Scientist: The target is a LexA family transcriptional regulator from Paenibacillus mucilaginosus, possibly a single domain: MSGQDVHAAGTAPEEHEFVYVHQGDTLWEIASEYAPDEDIRDYIDEIKKLNGLKSSALQTGQKLLLP

The starting antibody Fv is: VH: QVQLVQSGAEVKKPGSSVKVSCKASGGSISKHANGWVRQAPGQGLEWVGSVKLSRGTINYARKFQGRVTITADKSSNIAYMELTSLRFEDTAVYYCAREPRYVKKKKNETDDDDEDVWGQGTTVTVSS VL: QSALTQPPSASGSPGQSVTISCTGTYNDVGGYGILSWYQQHAGKVPKLMIFEVSKRPSGVPDRFSGSKSGNTASLTVSGLQAEDEADYYCSSYNFDTNTYVFGGGTKLTVL

Modelled complex:
């Protein structure tokens, strides 16, 4: 943890909720549970972009940030 | 209710281009993807590509890469598909469609976002 | 293409149930596919009957149902009626490419 977060005035970075991927989880299943009021396909695209995913495959134990 | 009205039938020579328009009324084209699907005589449905203005994204089926351009103009509420270097096998009915949105389910309520809307189709005939 | 494979035809008598299959891969059906079913009567535009594997849009009767097991999705039409005679297409959205693919279609005949 850096000291910049403690002393930053008027600015806070956005924090992302996250989940850990369990065996058998798919992006569709995770996105369907957490999506805001938007198309789940768009939310999946945002998840992939946020996490730097090159494919839709997930690995068990992976930390997945949620937009 | 959203309606999609497409431009009229076209007869084209091989090697030429066609640009089909799709005008939406009763709703904006900007929230949903606007897809293009074609159907050759007696054949099945074939996805050509789509544009989603709200995301600034365009996707094409690999078969059409390099020959198709799909655009949409929010201010006129018109989507377009242009297909170049036409071949005899491009003879088909070309449909535009407003794709449904897959929004997180809350209850089993009717939602207009889960309905597709199709244009009437535009027949493109490629003939010498 | 990673084709969605459908039987070319299916048939049933009024009141019976008919199931149409759509087989693909993990990426288009088994894990990531947003699998839809479309109905098309002769000379008409297609109509979405099922989305998200098993959900029905407004106005689609509940005798149309969808399911999947492994890499195979199924459309079941129960209480078969004459107006169900049409072509049926499955379609999948691929999240790796952001593209769609249609199955080859199944002509359903009501006997």
């Amino acid at each position: 943890m850096s000291g910049q977060d403690v002393h930053a005035a008027g600015t806070a970075p956005e924090e992302h909720e996250f989940v850990y991927v369990h065996q058998g989880d798919t992006l569709w299943e995770i996105a369907s549970e957490y999506a805001p009021d938007e198309d789940i396909r768009d939310y999946i695209d945002e998840i992939k972009k946020l996490n730097g995913l090159k494919s839709s495959a997930l690995q068990t134990g992976q930390k997945l940030l949620l937009p | 209710q959203v309606q999609l009205v497409q431009s009229g039938a076209e007869v084209k020579k091989p090697g030429s281009s066609v640009k089909v328009s799709c005008k939406a009324s009763g709703g904006s084209i900007s929230k949903h993807a606007n897809g293009w699907v074609r159907q050759a005589p007696g054949q099945g449905l074939e996805w050509v590509g789509s544009v989603k203005l709200s995301r600034g994204t365009i996707n094409y089926a690999r078969k059409f890469q390099g020959r198709v351009t799909i655009t949409a103009d929010k201010s006129s509420n018109i989507a377009y598909m242009e297909l170049t270097s036409l071949r005899f096998e491009d003879t088909a009915v070309y449909y535009c469609a407003r794709e449904p949105r897959y929004v997180k389910k809350k209850k089993n309520e009717t939602d207009d976002d889960d309905e597709d809307v199709w244009g009437q189709g535009t027949t493109v005939t490629v003939s010498s | 293409q990673s084709a969605l494979t459908q039987p070319p035809s299916a048939s049933g008598s009024p009141g019976q149930s008919v199931t149409i299959s759509c087989t693909g891969t993990y990426n288009d059906v088994g894990g990531y596919g947003i699998l839809s079913w479309y109905q098309q009567h002769a000379g008409k535009v297609p109509k979405l009957m099922i989305f998200e594997v098993s959900k029905r849009p407004s106005g689609v009767p509940d005798r149309f149902s969808g399911s999947k097991s492994g890499n195979t999705a199924s459309l079941t039409v129960s209480g078969l009626q004459a107006e169900d005679e049409a072509d049926y297409y499955c379609s999948s959205y691929n999240f790796d490419t952001n593209t769609y693919v249609f199955g080859g279609g199944t002509k359903l005949t009501v006997l």

What is the site like?

Colleague: Numbering sequentially along each chain, it centres on the target's Trp28, Ile40, Arg41 and Ile44, bordered by acidic residues and a loop carrying Ser56. Every structure and binding effect here is a computed estimate, not a measurement.

Scientist: What does heavy-chain lysine 104 to tryptophan do?

Colleague: The lysine hydrogen-bonds to the backbone of target Glu33. The mutant ranks worse than the start, our first baseline. It has no reliable pose, so excess bulk is only a guess at the cause.

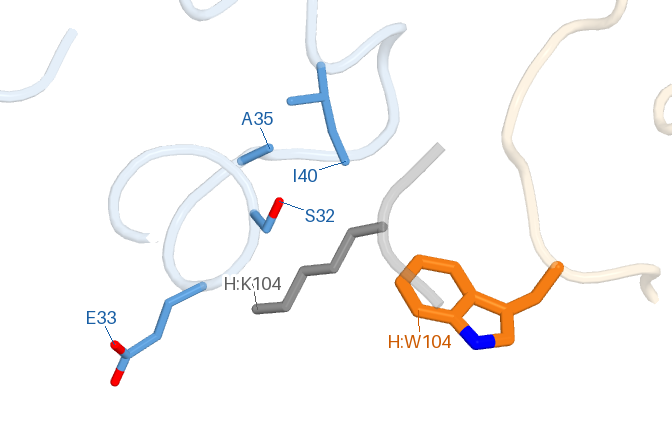
Heavy-chain lysine 104 (gray) to tryptophan (orange), overlaid on the baseline pose, with target Ser32, Glu33, Ala35 and Ile40 (blue). In every panel, a dashed line is a polar contact in that particular model; the text counts only contacts that most of the models share.

Scientist: And light-chain phenylalanine 95 to leucine?

Colleague: The ring rests against target Trp28, Arg41 and Ile44. The mutation is expected to help and joins the baseline. Leucine leaves Arg41 but keeps the other two and a backbone hydrogen bond to target Lys48, so a smaller hydrophobe may fit more comfortably.

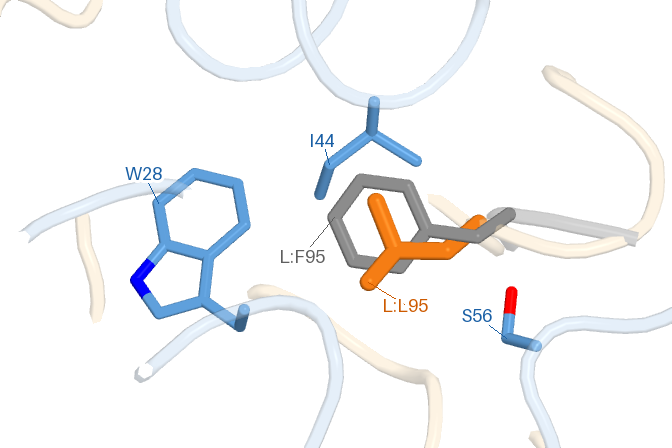
Light-chain phenylalanine 95 to leucine in the new pose, with target Trp28, Ile44 and Ser56.

Scientist: What about heavy-chain glutamate 99 to arginine?

Colleague: Glutamate forms a salt bridge with target Arg41. The predicted effect is strongly negative, with no dependable pose. The reversal probably turns attraction into repulsion.

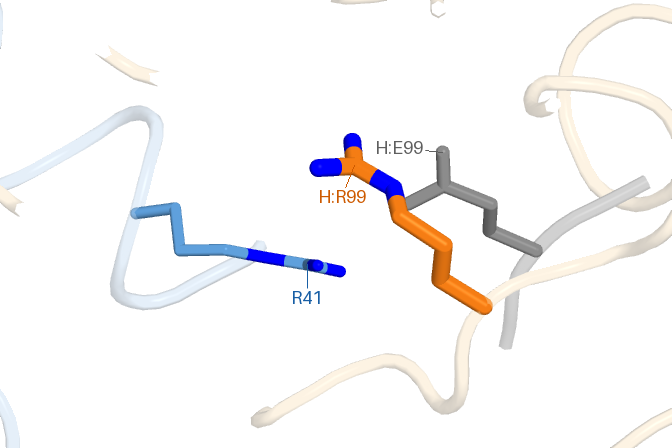
Heavy-chain glutamate 99 to arginine, with target Arg41.

Scientist: Heavy-chain arginine 101 to serine?

Colleague: Arginine grazes target Asp37, Glu38 and Asp39. Serine is expected to hurt. It brushes only Asp39, although heavy-chain Lys106 gains a salt bridge to Asp37. Serine may be too short to cover this stretch.

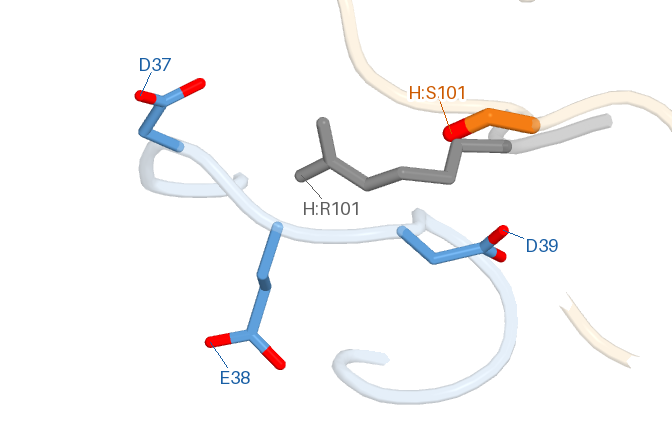
Heavy-chain arginine 101 to serine, with target Asp37, Glu38 and Asp39.

Scientist: How does light-chain isoleucine 34 to glycine fare?

Colleague: Isoleucine lies against target Trp28. The mutant ranks better and becomes the baseline. Glycine hardly reaches Trp28, but light-chain Tyr32 now meets that ring, and heavy-chain Lys52 pairs with target Asp39. Removing the side chain may let its neighbours settle.

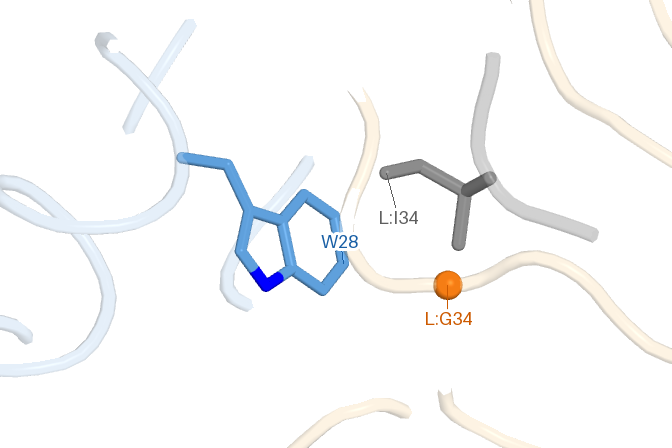
Light-chain isoleucine 34 to glycine, with target Trp28.

Scientist: And nearby, light-chain glycine 31 to tyrosine?

Colleague: This glycine skims target Thr26 and Trp28. Tyrosine is predicted to be harmful, despite packing against target Thr26 and Ser56. Perhaps this loop, CDR-L1, needs glycine's backbone freedom.

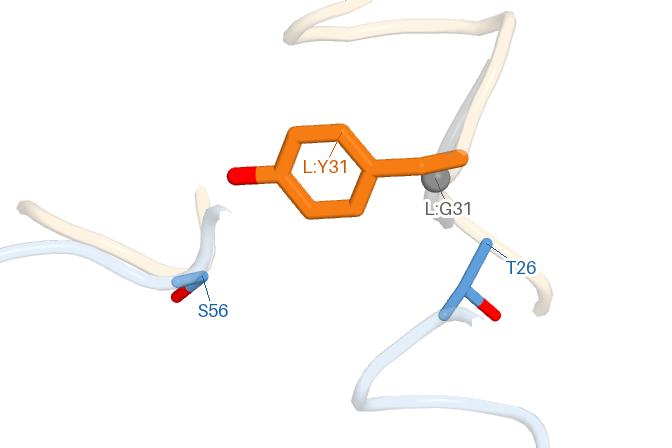
Light-chain glycine 31 to tyrosine, with target Thr26 and Ser56.

Scientist: Light-chain glycine 33 to aspartate?

Colleague: Glycine makes faint contact with target Trp28. The mutation is expected to reduce affinity sharply. Aspartate presses against Trp28 and sits near target Glu29, where the two negative charges likely repel.

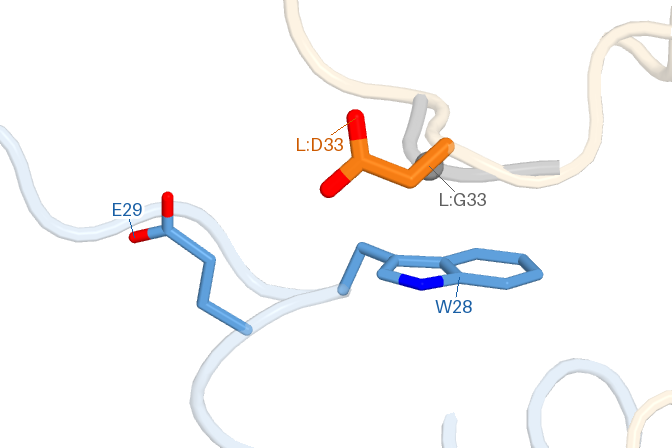
Light-chain glycine 33 to aspartate, with target Trp28 and Glu29.

Scientist: Suppose heavy-chain arginine 101 to lysine and valine 103 to proline accompany light-chain glycine 33 to isoleucine and leucine 95 to glutamate?

Colleague: Arg101 skirts the target's acidic loop, Val103 contacts its Glu38, Gly33 grazes its Trp28, and Leu95 meets its Ile44 and Ser56. The mutant ranks far worse and cannot be placed reliably. A charge against hydrophobic Ile44 could be costly, but no mutation is isolated.

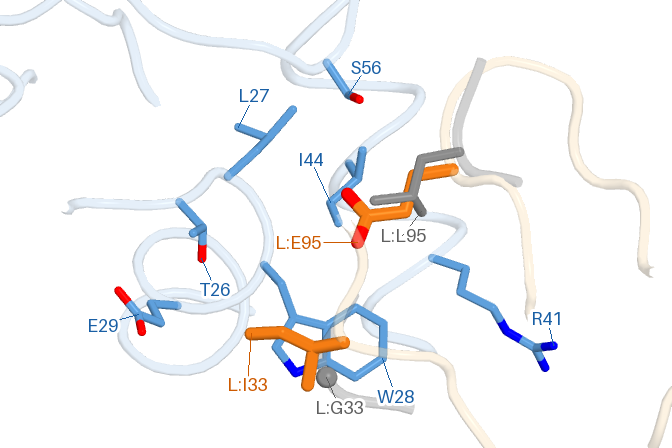
Light-chain leucine 95 to glutamate and glycine 33 to isoleucine, overlaid on the baseline pose, with target Trp28, Arg41 and Ile44.

Scientist: What about heavy-chain lysine 104 to proline?

Colleague: Lysine has that hydrogen bond to target Glu33. Proline is predicted to be harmless but no gain, so the baseline stays. Its ring sits against target Ala35 and Ile40, plausibly offsetting the lost bond.

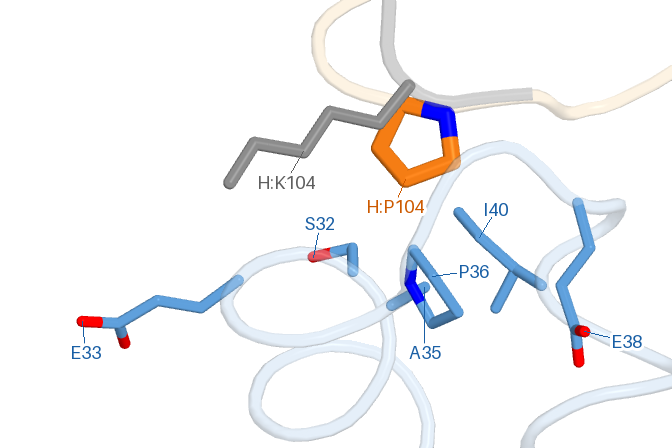
Heavy-chain lysine 104 to proline, with target Glu33, Ala35 and Ile40.

Scientist: Light-chain glycine 34 to asparagine?

Colleague: Glycine scarcely contacts target Trp28. The predicted effect is negative. Asparagine leans on the ring as isoleucine does, suggesting this space is better left open.

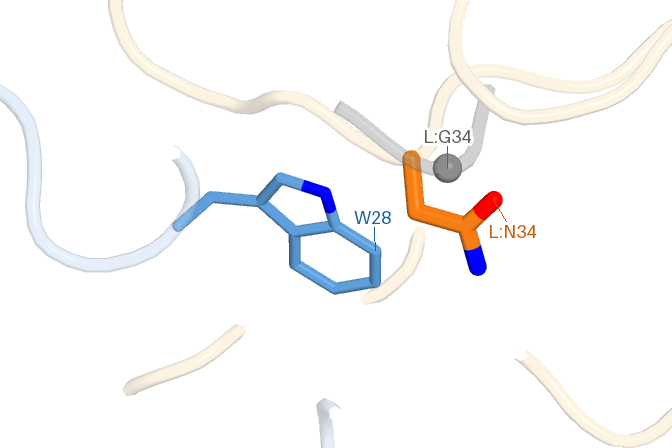
Light-chain glycine 34 to asparagine, with target Trp28.

Scientist: What if heavy-chain arginine 55 to serine, proline 100 to tyrosine, tyrosine 102 to arginine and valine 103 to arginine come together?

Colleague: Arg55 pairs with target Glu46, Pro100's backbone hydrogen-bonds to target Arg41, and Val103 contacts target Glu38. Tyr102 nestles against target Trp28, Ile40 and Arg41, its backbone bonding to Asp39 and Ile40. The combination is expected to hurt badly. All four positions lose most or all contact, which likely explains the drop without singling one out.

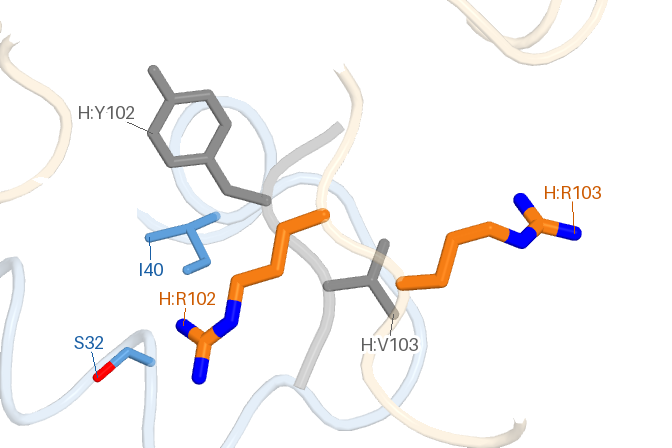
Heavy-chain tyrosine 102 to arginine and valine 103 to arginine in the new pose, with target Ser32 and Ile40.

Scientist: And heavy-chain proline 100 to glycine and threonine 110 to leucine, with light-chain glycine 31 to arginine and glycine 33 to aspartate?

Colleague: Pro100 bonds to target Arg41, Thr110 has no lasting contact, and both glycines brush target Trp28. This ranks far worse, with no trustworthy pose. The aspartate, damaging alone, probably contributes.

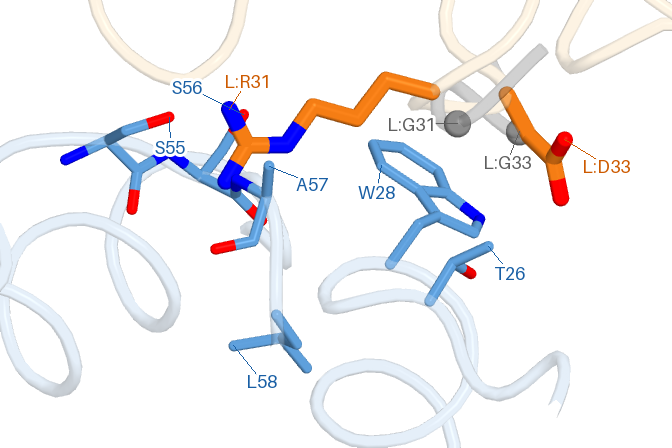
Light-chain glycine 33 to aspartate and glycine 31 to arginine, overlaid on the baseline pose, with target Thr26, Trp28 and Ser56.

Scientist: Light-chain aspartate 96 to glycine?

Colleague: Aspartate forms a salt bridge with the target's Lys48, rests on its Ser55, and hydrogen-bonds to its Ser56 side chain and backbone. Glycine is expected to reduce affinity greatly. Only a faint Lys48 contact survives, so a polar anchor appears lost.

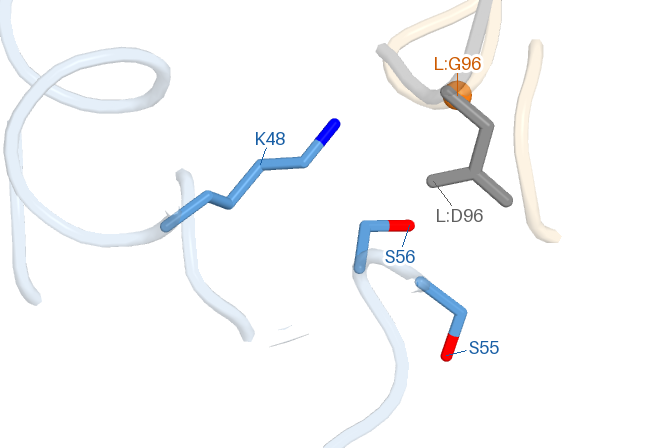
Light-chain aspartate 96 to glycine, with target Lys48, Ser55 and Ser56.

Scientist: Heavy-chain asparagine 108 to lysine?

Colleague: Asparagine has no consistent target contact. The predicted effect is neutral, and the baseline stays. Lysine makes none either, probably explaining the indifference, though heavy-chain Lys52 loses its bridge to target Asp39.

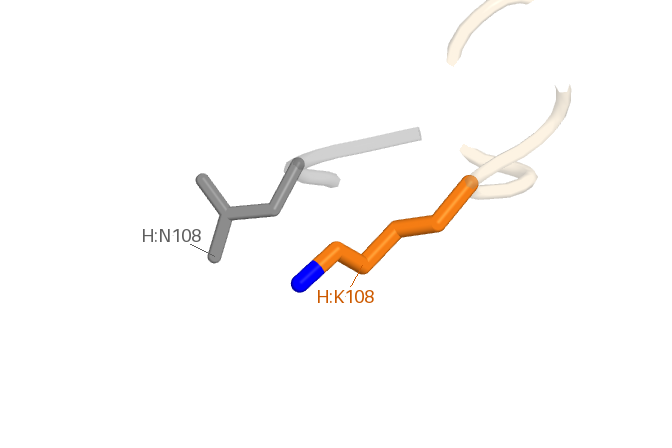
Heavy-chain asparagine 108 to lysine in the new pose, with no target residue near enough to draw.

Scientist: How about heavy-chain arginine 101 to isoleucine, valine 103 to arginine and lysine 104 to proline, plus light-chain asparagine 98 to histidine?

Colleague: The first three respectively touch the target's acidic loop, Glu38 and Glu33, while Asn98 hydrogen-bonds to target Asp45. The set is expected to enhance affinity and becomes the baseline. Ile101 packs against target Asp39 and Pro104 against target Ala35, while Arg103 makes only glancing contact. His98 keeps the Asp45 bond and adds packing. Heavy-chain Lys105 gains a backbone bond to target Ser32, though heavy-chain Arg55 loses target Glu46. Broader packing may be responsible, but the credit cannot be divided.

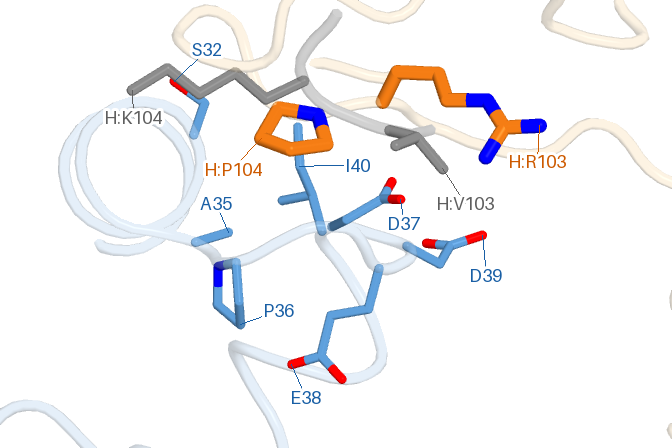
Heavy-chain lysine 104 to proline and valine 103 to arginine, with target Ser32, Ala35, Asp37 and Ile40.

Scientist: Light-chain asparagine 94 to aspartate?

Colleague: Asparagine makes no stable target contact. The mutant ranks worse. Aspartate makes none either, so the contacts offer no explanation.

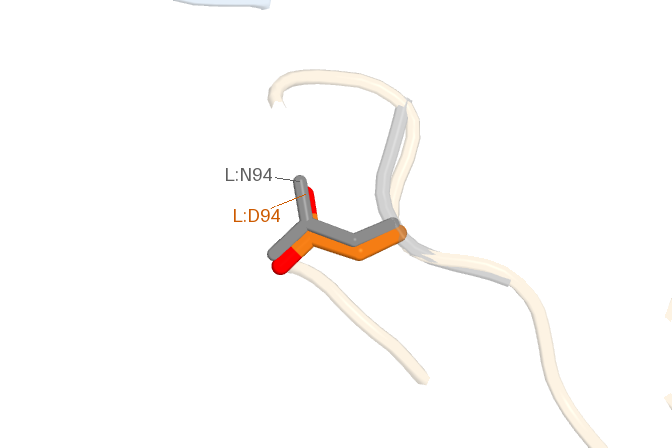
Light-chain asparagine 94 to aspartate, with no target residue near enough to draw.

Scientist: What does heavy-chain arginine 55 to alanine do?

Colleague: Arginine now lies against target Asp42 in a salt bridge. Alanine is predicted to be very harmful. No convincing pose emerges, plausibly because that charge pair helps position the antibody.

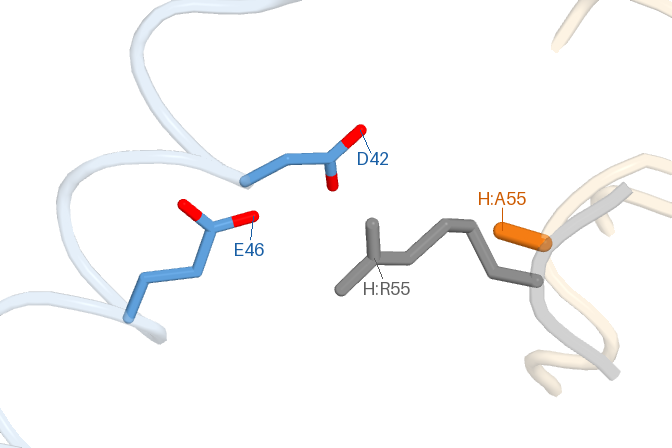
Heavy-chain arginine 55 to alanine, overlaid on the baseline pose, with target Asp42 and Glu46.

Scientist: And light-chain glycine 31 to arginine?

Colleague: Glycine lightly touches target Thr26 and Trp28. The predicted effect is strongly negative. Arginine meets target Ala57, the pose shifts, and both chains lose packing elsewhere. As with tyrosine, a large side chain seems hard to accommodate.

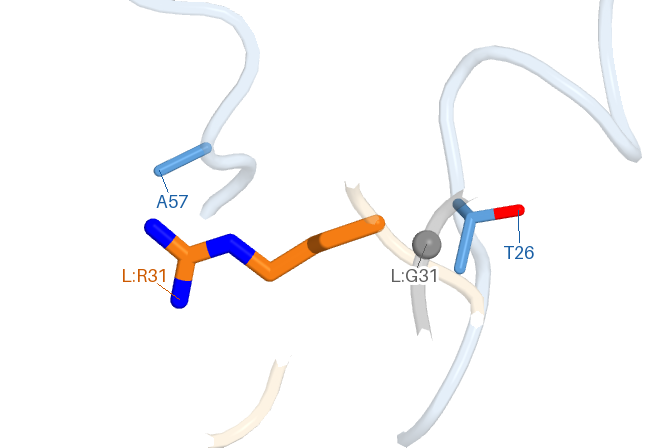
Light-chain glycine 31 to arginine, with target Thr26 and Ala57.

Scientist: Which design ranks best overall?

Colleague: The one carrying heavy-chain Ile101, Arg103 and Pro104 with light-chain Gly34, Leu95 and His98: VH: QVQLVQSGAEVKKPGSSVKVSCKASGGSISKHANGWVRQAPGQGLEWVGSVKLSRGTINYARKFQGRVTITADKSSNIAYMELTSLRFEDTAVYYCAREPIYRPKKKNETDDDDEDVWGQGTTVTVSS VL: QSALTQPPSASGSPGQSVTISCTGTYNDVGGYGGLSWYQQHAGKVPKLMIFEVSKRPSGVPDRFSGSKSGNTASLTVSGLQAEDEADYYCSSYNLDTHTYVFGGGTKLTVL

It ranks far better than the start, with moderate confidence in its predicted interface.

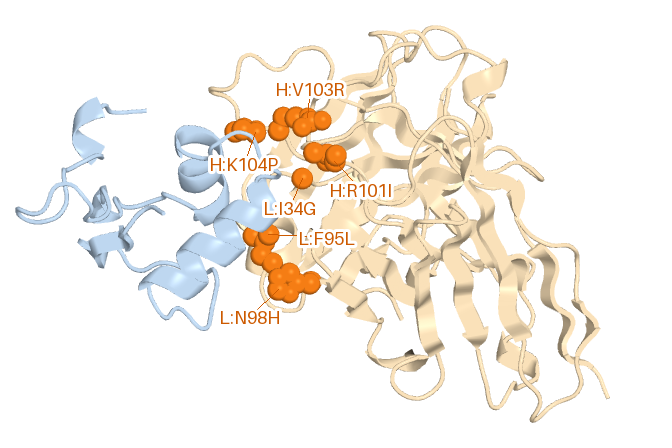
The final complex, target pale blue and binder pale orange, with side chains that differ from the start as orange spheres.

Scientist: So what does this target want from a binder?

Colleague: The predictions favor an aromatic heavy-chain Tyr102 and a modest hydrophobe, light-chain Leu95, around target Trp28, with heavy-chain backbone bonds along target Asp39 to Arg41. They favor matched charges too: heavy-chain Arg55 at target Asp42, and light-chain Asp96 at target Lys48 and Ser56. Packing from heavy-chain Ile101 and Pro104 and light-chain His98 is favored only as part of a combination. Light-chain positions 31, 33 and 34 do best as glycine among the residues tried. Avoid crowding Trp28, putting tryptophan at heavy-chain 104, or placing positive charge beside target Arg41 at heavy-chain 99 and negative charge beside target Glu29.